A lone tryptophan sits on a beta strand of our target, a dinitrogenase iron-molybdenum cofactor biosynthesis domain-containing protein from Chlamydiota. Just after it comes a stretch where glutamates mingle with hydrophobic residues, and a helix lies nearby. That is our site, and our binder is a nanobody of 118 residues.

Here is the target: MKILVPSQGEDIISKIDNHFAKAKHFIFMDTDKDVWEIFENEFIHEKHSGDKIANKAKDLKIDTFIVKNIGPHAFDILTNQGIKIFYYEKGSIKDAISKLKKNELSQMFKANKKHGAILGED

And here is the starting nanobody: EVQLVESGGGLVQPGRSLTLSCAASGFTVSNDQMGWYRQAPGKQRELVAAIRLSRTDYADSVKGRFTISRDNAKNSIYLQMNSLRPEDTALYYCAARYLEFSGPKIYWGQGTQVTVSS

Predicted complex (target, then binder):
Amino acid sequence: MKILVPSQGEDIISKIDNHFAKAKHFIFMDTDKDVWEIFENEFIHEKHSGDKIANKAKDLKIDTFIVKNIGPHAFDILTNQGIKIFYYEKGSIKDAISKLKKNELSQMFKANKKHGAILGED
Amino acid sequence: EVQLVESGGGLVQPGRSLTLSCAASGFTVSNDQMGWYRQAPGKQRELVAAIRLSRTDYADSVKGRFTISRDNAKNSIYLQMNSLRPEDTALYYCAARYLEFSGPKIYWGQGTQVTVSS
Repeated sequence: MKILVPSQGEDIISKIDNHFAKAKHFIFMDTDKDVWEIFENEFIHEKHSGDKIANKAKDLKIDTFIVKNIGPHAFDILTNQGIKIFYYEKGSIKDAISKLKKNELSQMFKANKKHGAILGED
Repeated sequence: EVQLVESGGGLVQPGRSLTLSCAASGFTVSNDQMGWYRQAPGKQRELVAAIRLSRTDYADSVKGRFTISRDNAKNSIYLQMNSLRPEDTALYYCAARYLEFSGPKIYWGQGTQVTVSS
């Protein structure tokens, strides 16, 4: 699996970020190679940053996201590319990936953040 | 913001040693490639030494004389330069590879001059 997770910090023991589009960092994990990388979110200050992140996921060959919150446009872009999205409420990214590998995370079939809502200032 | 601050350059005689330092901020040195590059007048910038995790790579011309190292607690890399030769004279740059969704990005320090002359 090639997994991408919004992160509050710069390593795999960092907590999942509350925001998809406003996370400064994303953690990439390749579970087949057992390696991880950090991505800087170059879109963080741009309009439609969530959509831009989602559009790059295809080029990066990402098959899975783990998120706490995601807006409807980014969700649709990801799911239209065949990318699976899993929910994780809180904790470390390492723990989130471990739970995903054990099938202990719920797959999302709709966005959980209203576009333009107060909590969705993406 | 990524910032790289180099120090330790100077004028030295052939056969002597120098240590270059590069302090990084806005970037964690433990996960991505960092390295030293050099550019002599009229020449292209070349890789001197690189470090990522536990792996190091050196240009053939410096193997056995130069050593790159990392101190994660200080978020810094170093270049120990031994048995310096006149051909080592160059402007030395610290560089960091930083990964964005659109691809890798290289950040450069300001450079520190090393001059090896009698």

Nobody has measured binding here: every structure and outcome is a computed prediction. Numbering runs sequentially along each chain, with no antibody scheme. I compare each variant with the best design so far, which I call the template. At the outset that is the starting nanobody, which has no reliable placement on the target.

We begin in the binder's CDR3 loop. As long as E100N+S102D is included, the binder is predicted to underperform the template. The pair removes an acid at one position and adds one two residues along. Neither design settles into a trustworthy pose, so contacts cannot explain the loss, and both changes are dropped.

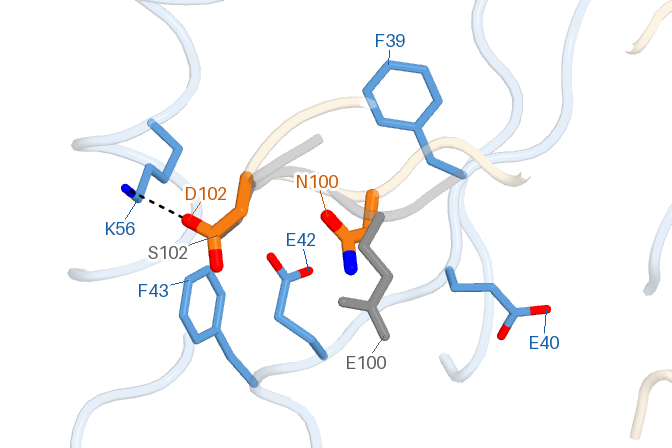
E100N+S102D is shown with target Phe39, Glu40, Glu42, Phe43 and Lys56, with old side chains in gray, new ones in orange and target residues in blue. Only one of the repeated predictions is pictured each time, with dashes for its possible hydrogen bonds; the description keeps to bonds found in a majority of the models.

Introducing L99K into the binder lowers its predicted affinity for the target. A hydrophobic CDR3 residue becomes a long, positively charged one. You might expect a glutamate-rich site to welcome that, but the placement stays uncertain, and we keep Leu99.

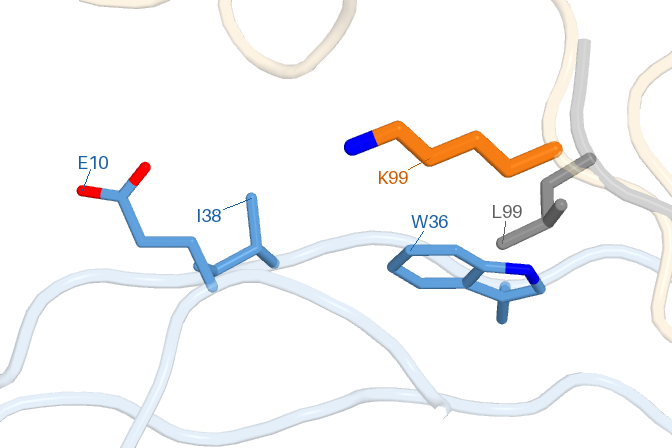
L99K appears with target Glu10, Trp36 and Ile38, the old binder laid onto the new pose.

The F101L variant of the binder loses affinity in the model. This CDR3 position stays hydrophobic but gives up its aromatic ring. Perhaps the size or flat shape of the ring matters, though without a dependable pose that is only an inference. Phe101 stays.

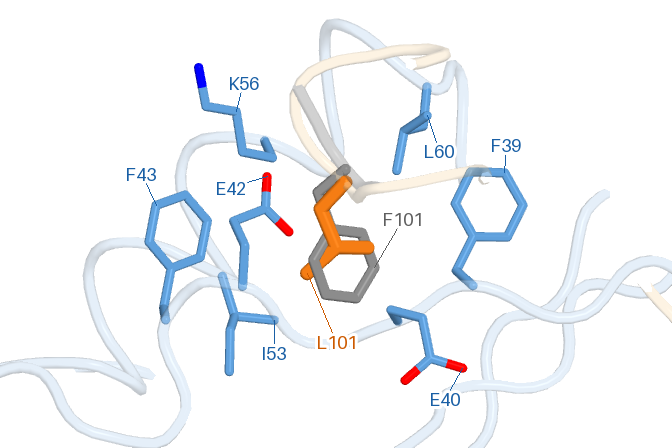
F101L is drawn among target Phe39, Glu40, Glu42, Phe43, Ile53, Lys56 and Leu60.

With R52L+S102D included, the binder is expected to fall behind the template. CDR2 loses a positive charge and CDR3 gains a negative one. That could be unhelpful against an acidic site, but there are no reliable contacts to check the idea against, and we keep neither change.

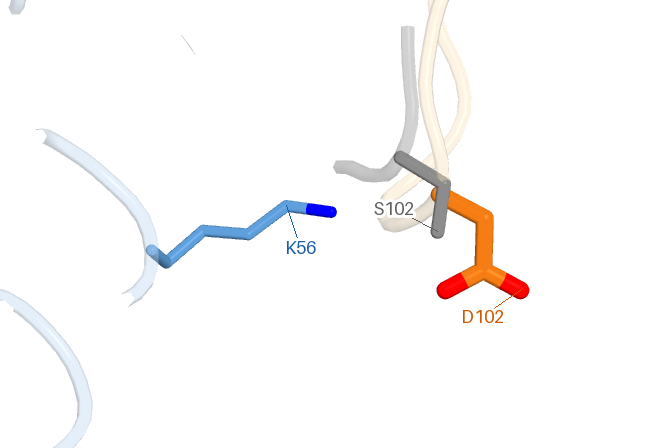
The S102D change of this pair is shown with target Lys56, the old binder laid onto the new pose.

Introducing R52A+Y98N lowers the binder's computed affinity. Two large side chains, one in CDR2 and one in CDR3, give way to smaller ones. The complex remains unresolved, so I can't tell you which change does the harm. The template stands.

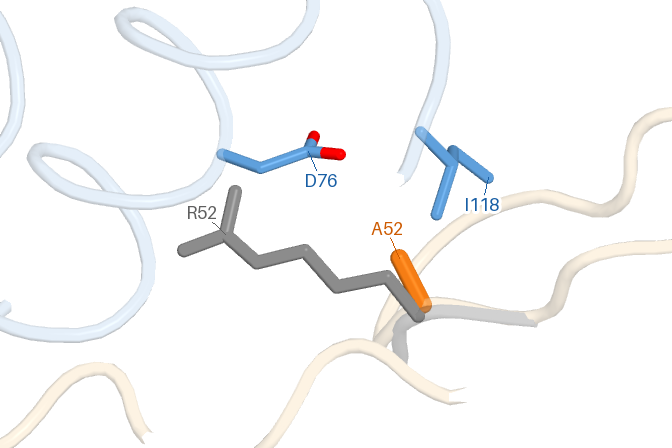
R52A appears with target Asp76 and Ile118, the old binder superimposed on the new pose.

The S102D variant, with nothing else changed, loses predicted affinity. So aspartate at this CDR3 position is unfavorable in its own right, and it may have contributed to the losses in the two pairs that contained it. Again no pose is firm enough to show why, and Ser102 remains.

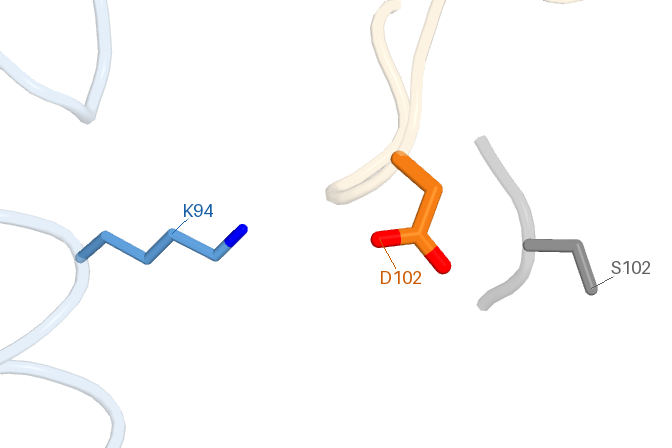
S102D alone is shown with target Lys94, the old binder laid onto the new pose.

Now to CDR1. As long as D32Y is included, the binder is predicted to outbind the template by a wide margin. Where the aspartate design has no settled position, we now have an interface to read. Binder Tyr32 lies against target Glu10 and Ile38, and it forms hydrogen bonds with Glu10 and Glu40.

The likely reason is that an aspartate here would face two carboxylates and be repelled. Tyrosine removes that charge, offers a hydrogen bond donor, and brings a ring to cover the isoleucine. This variant becomes the template.

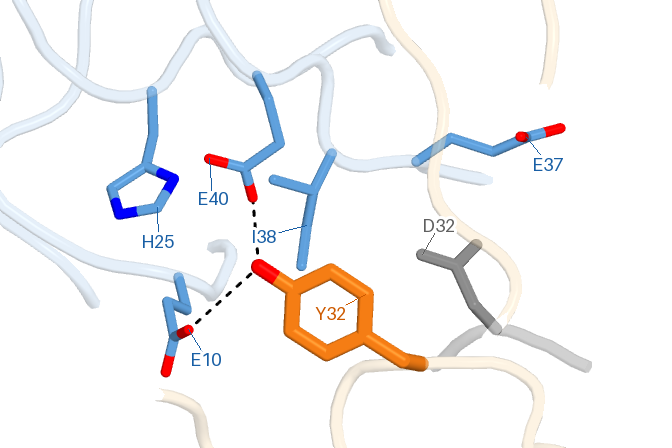
D32Y is drawn with target Glu10, His25, Glu37, Ile38 and Glu40.

Introducing E100K into the binder leaves its predicted affinity about where it is. In the template, binder Glu100 rests against target Glu42, putting like charges close together. Lysine removes that pairing and touches both Glu40 and Glu42, though it forms no salt bridge. Apparently charge alone counts for little at this position, and the change is not carried forward.

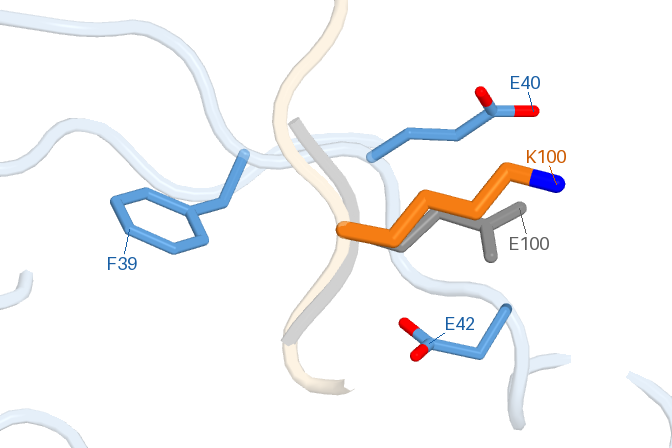
E100K is shown beside target Phe39, Glu40 and Glu42.

The L99N+E100R variant gains affinity in the model. Binder Leu99 lies against target Glu37 and Phe39, with a main-chain hydrogen bond to the backbone of Glu40. Asn99 keeps that bond and the Phe39 contact, and adds hydrogen bonds to Glu37 and the backbone of Ile38. Next door, Arg100 leans on target Glu42 without the like-charge pairing. Meanwhile, binder Asn31 loses its hydrogen bond to the backbone of target Glu10.

An amide seems well suited to a strand with exposed backbone groups, and it is tempting to credit the asparagine. But the changes come together, so the credit belongs to the pair, and both enter the template.

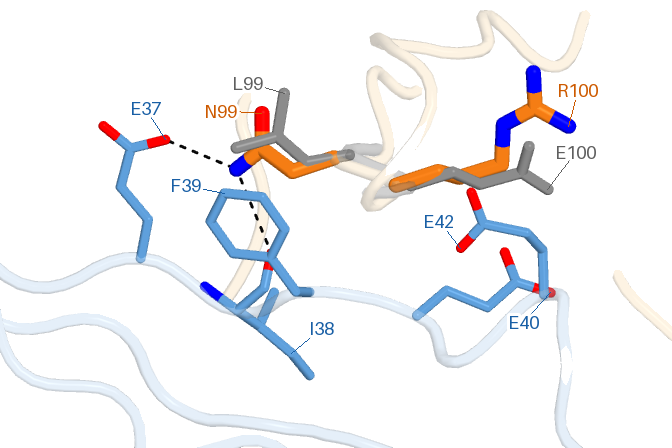
L99N+E100R appears with target Glu37, Ile38, Phe39, Glu40 and Glu42.

With R100K+Y107L included, the binder is expected to track the template closely. Lys100 touches target Glu40 as well as the Glu42 that arginine reaches, while binder Tyr98 loses its own contact with Glu40, so this may be an even trade. Position 107, further along CDR3, has no lasting contact with the target as either tyrosine or leucine. We stay with the template.

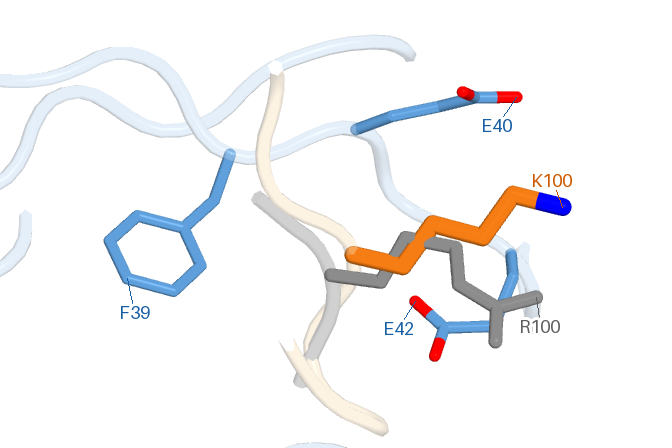
R100K is drawn with target Phe39, Glu40 and Glu42.

Introducing Y32F+S102Y lowers the binder's modelled affinity. Phe32 still covers target Glu10 and Ile38 but cannot make the hydrogen bond to Glu10. At binder position 102, the backbone bond to target Glu42 survives and the serine's side-chain bond to it goes. The new tyrosine spreads over Glu42, Phe43 and Lys56, and binder Phe101 now reaches target Leu4. The added packing apparently fails to repay the lost hydrogen bonds, and we set the pair aside.

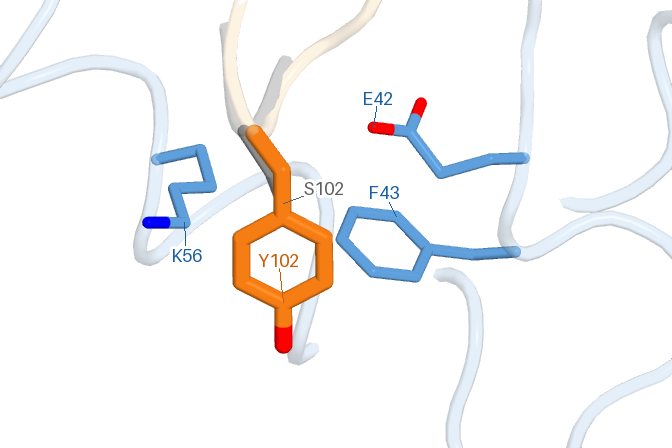
S102Y is shown with target Glu42, Phe43 and Lys56.

The Y32F variant, taken alone, also loses predicted affinity. This is a clean comparison, since only a hydroxyl is removed. The ring keeps its place against target Glu10 and Ile38, and the hydrogen bond to Glu10 disappears. I infer that the polar tip is useful among these glutamates, and that we cannot blame the previous result on S102Y. Tyr32 stays.

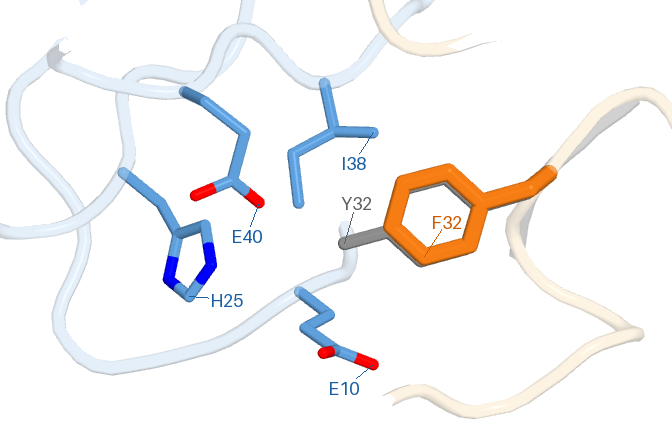
Y32F appears with target Glu10, His25, Ile38 and Glu40.

As long as N31G+R100Y is included, the binder is predicted to outbind the template by a long way. In CDR1, Asn31 rests on target Glu10 and Trp36, whereas glycine only grazes those residues and Ile38. In CDR3, Tyr100 lies across both target Glu40 and Glu42, where arginine meets just Glu42. The neighbors respond too: binder Tyr32 gains packing against Glu40, and Phe101 against Leu4.

One reading is that a smaller residue in one loop and a broad ring in the other let the nanobody seat more snugly. We can't separate their contributions, and both go into the template.

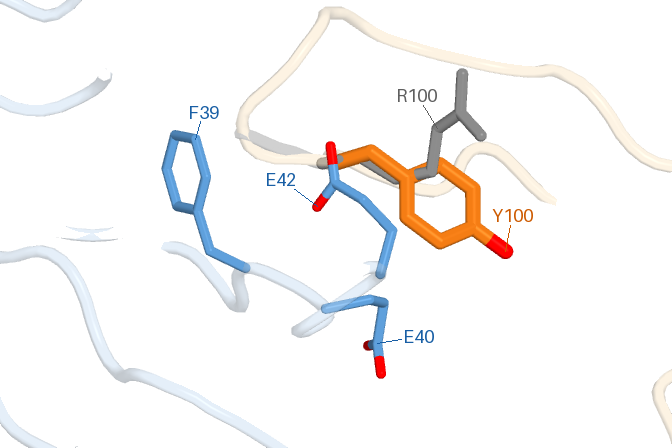
R100Y is drawn beside target Phe39, Glu40 and Glu42.

Introducing F101Y into the binder sharply lowers its predicted affinity. Consider where Phe101 sits in the template. It fills a pocket between the target's strands and helix, lined by Leu4, Phe26, Phe39, Phe43, Ile53 and Leu60 and bordered by Asn41, Glu42 and Lys56. Its backbone also bonds to Glu42.

With tyrosine, the model can no longer place the binder with confidence. Probably this largely hydrophobic pocket has neither room nor a partner for a hydroxyl. Recall that leucine also fares worse here in the starting design, which suggests that shape matters as well as greasiness. We keep Phe101.

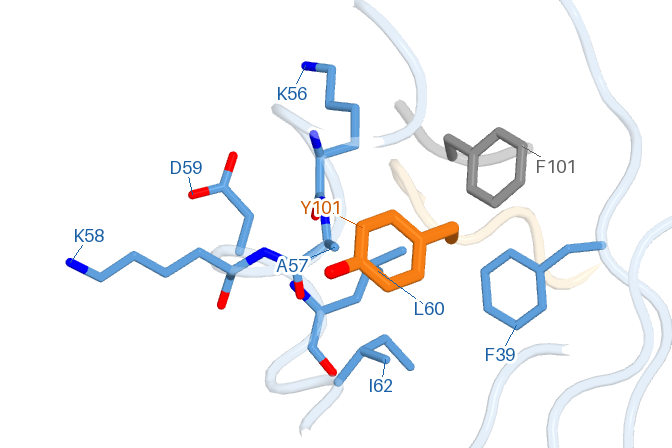
F101Y, laid onto the earlier design's pose, is shown with target residues including Phe39, Lys56, Leu60 and Ile62.

The T28H variant roughly keeps its computed affinity. In CDR1, Thr28 bonds to target Glu10 through both backbone and side chain. Histidine does the same and adds some packing, but binder Tyr32 loses its hydrogen bond to that glutamate. The gain and the loss may cancel, and the template retains Thr28.

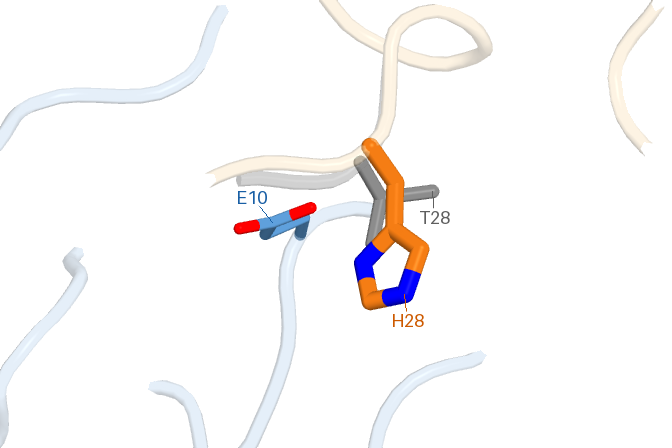
T28H appears next to target Glu10.

With R52Y+Y100G included, the binder is expected to fall far short of the template. Tyr52 reproduces what Arg52 does, bonding to the backbone of target Trp36 and lying against Glu37. Gly100, however, merely brushes Phe39, Glu40 and Glu42, and the ring's packing is gone. Elsewhere, binder Tyr32 loses its packing against Glu10 and Glu40, and Asn99 loses its bond to the Ile38 backbone.

The contacts point toward the glycine, which could loosen CDR3 and the interface around it, but neither change is tested alone. Both are discarded.

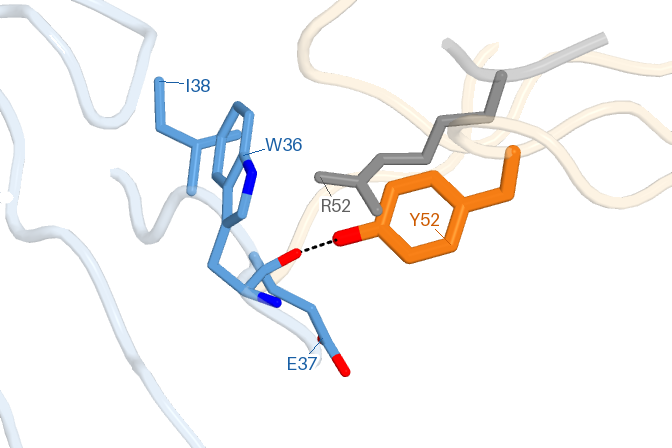
R52Y is drawn with target Trp36, Glu37 and Ile38.

Introducing R52M+L53F into CDR2 lowers the binder's predicted affinity. Methionine keeps the contact with target Glu37, but its side chain has no donor for the backbone of Trp36. Phe53 rests on that tryptophan just as Leu53 does, with no new partner. The missing hydrogen bond is a plausible cause, though the bulkier ring could contribute, and the template is unchanged.

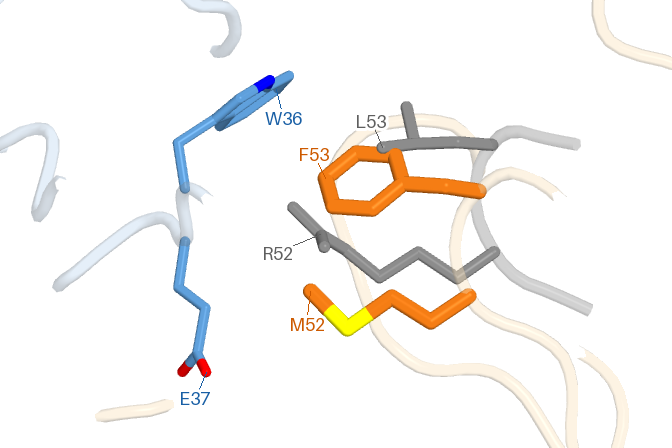
R52M+L53F is shown with target Trp36 and Glu37.

So the best design of the series carries N31G+D32Y+L99N+R100Y, with the tyrosine at position 100 standing where the starting nanobody has a glutamate. It has a confidently modelled interface and is predicted to bind far better than the start.

Here is its sequence: EVQLVESGGGLVQPGRSLTLSCAASGFTVSGYQMGWYRQAPGKQRELVAAIRLSRTDYADSVKGRFTISRDNAKNSIYLQMNSLRPEDTALYYCAARYNYFSGPKIYWGQGTQVTVSS

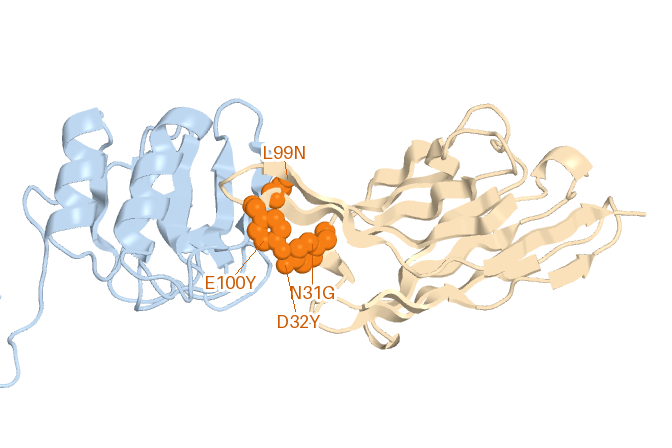
The whole final complex is shown with the target in pale blue, the binder in pale orange and the side chains that differ from the start as orange spheres.

What, then, does this target want from a binder? The predictions favor a phenylalanine at binder position 101, filling the hydrophobic pocket between strands and helix, and a tyrosine at 32, with its ring on target Ile38 and its hydroxyl toward Glu10 and Glu40. They favor an asparagine at 99 to bond along the target's strand, and a tyrosine at 100 across Glu40 and Glu42 together with a glycine at 31, though the evidence for these comes from paired changes.

Around that core, the favored design uses hydrogen bond donors: binder Thr28 for target Glu10, Ser102 for Glu42, and Arg52 for the backbone of Trp36, the tryptophan on which binder Leu53 rests.

The predictions argue against aspartate at binder position 32 or 102, lysine at 99, and either leucine or tyrosine at 101. Less directly, they warn against stripping the side chain from 100 or the donor from 52. Acidic as this site is, simply adding positive charge brings no predicted gain. What the model prefers is aromatic rings matched to their surroundings, with a hydroxyl among the glutamates and none in the pocket.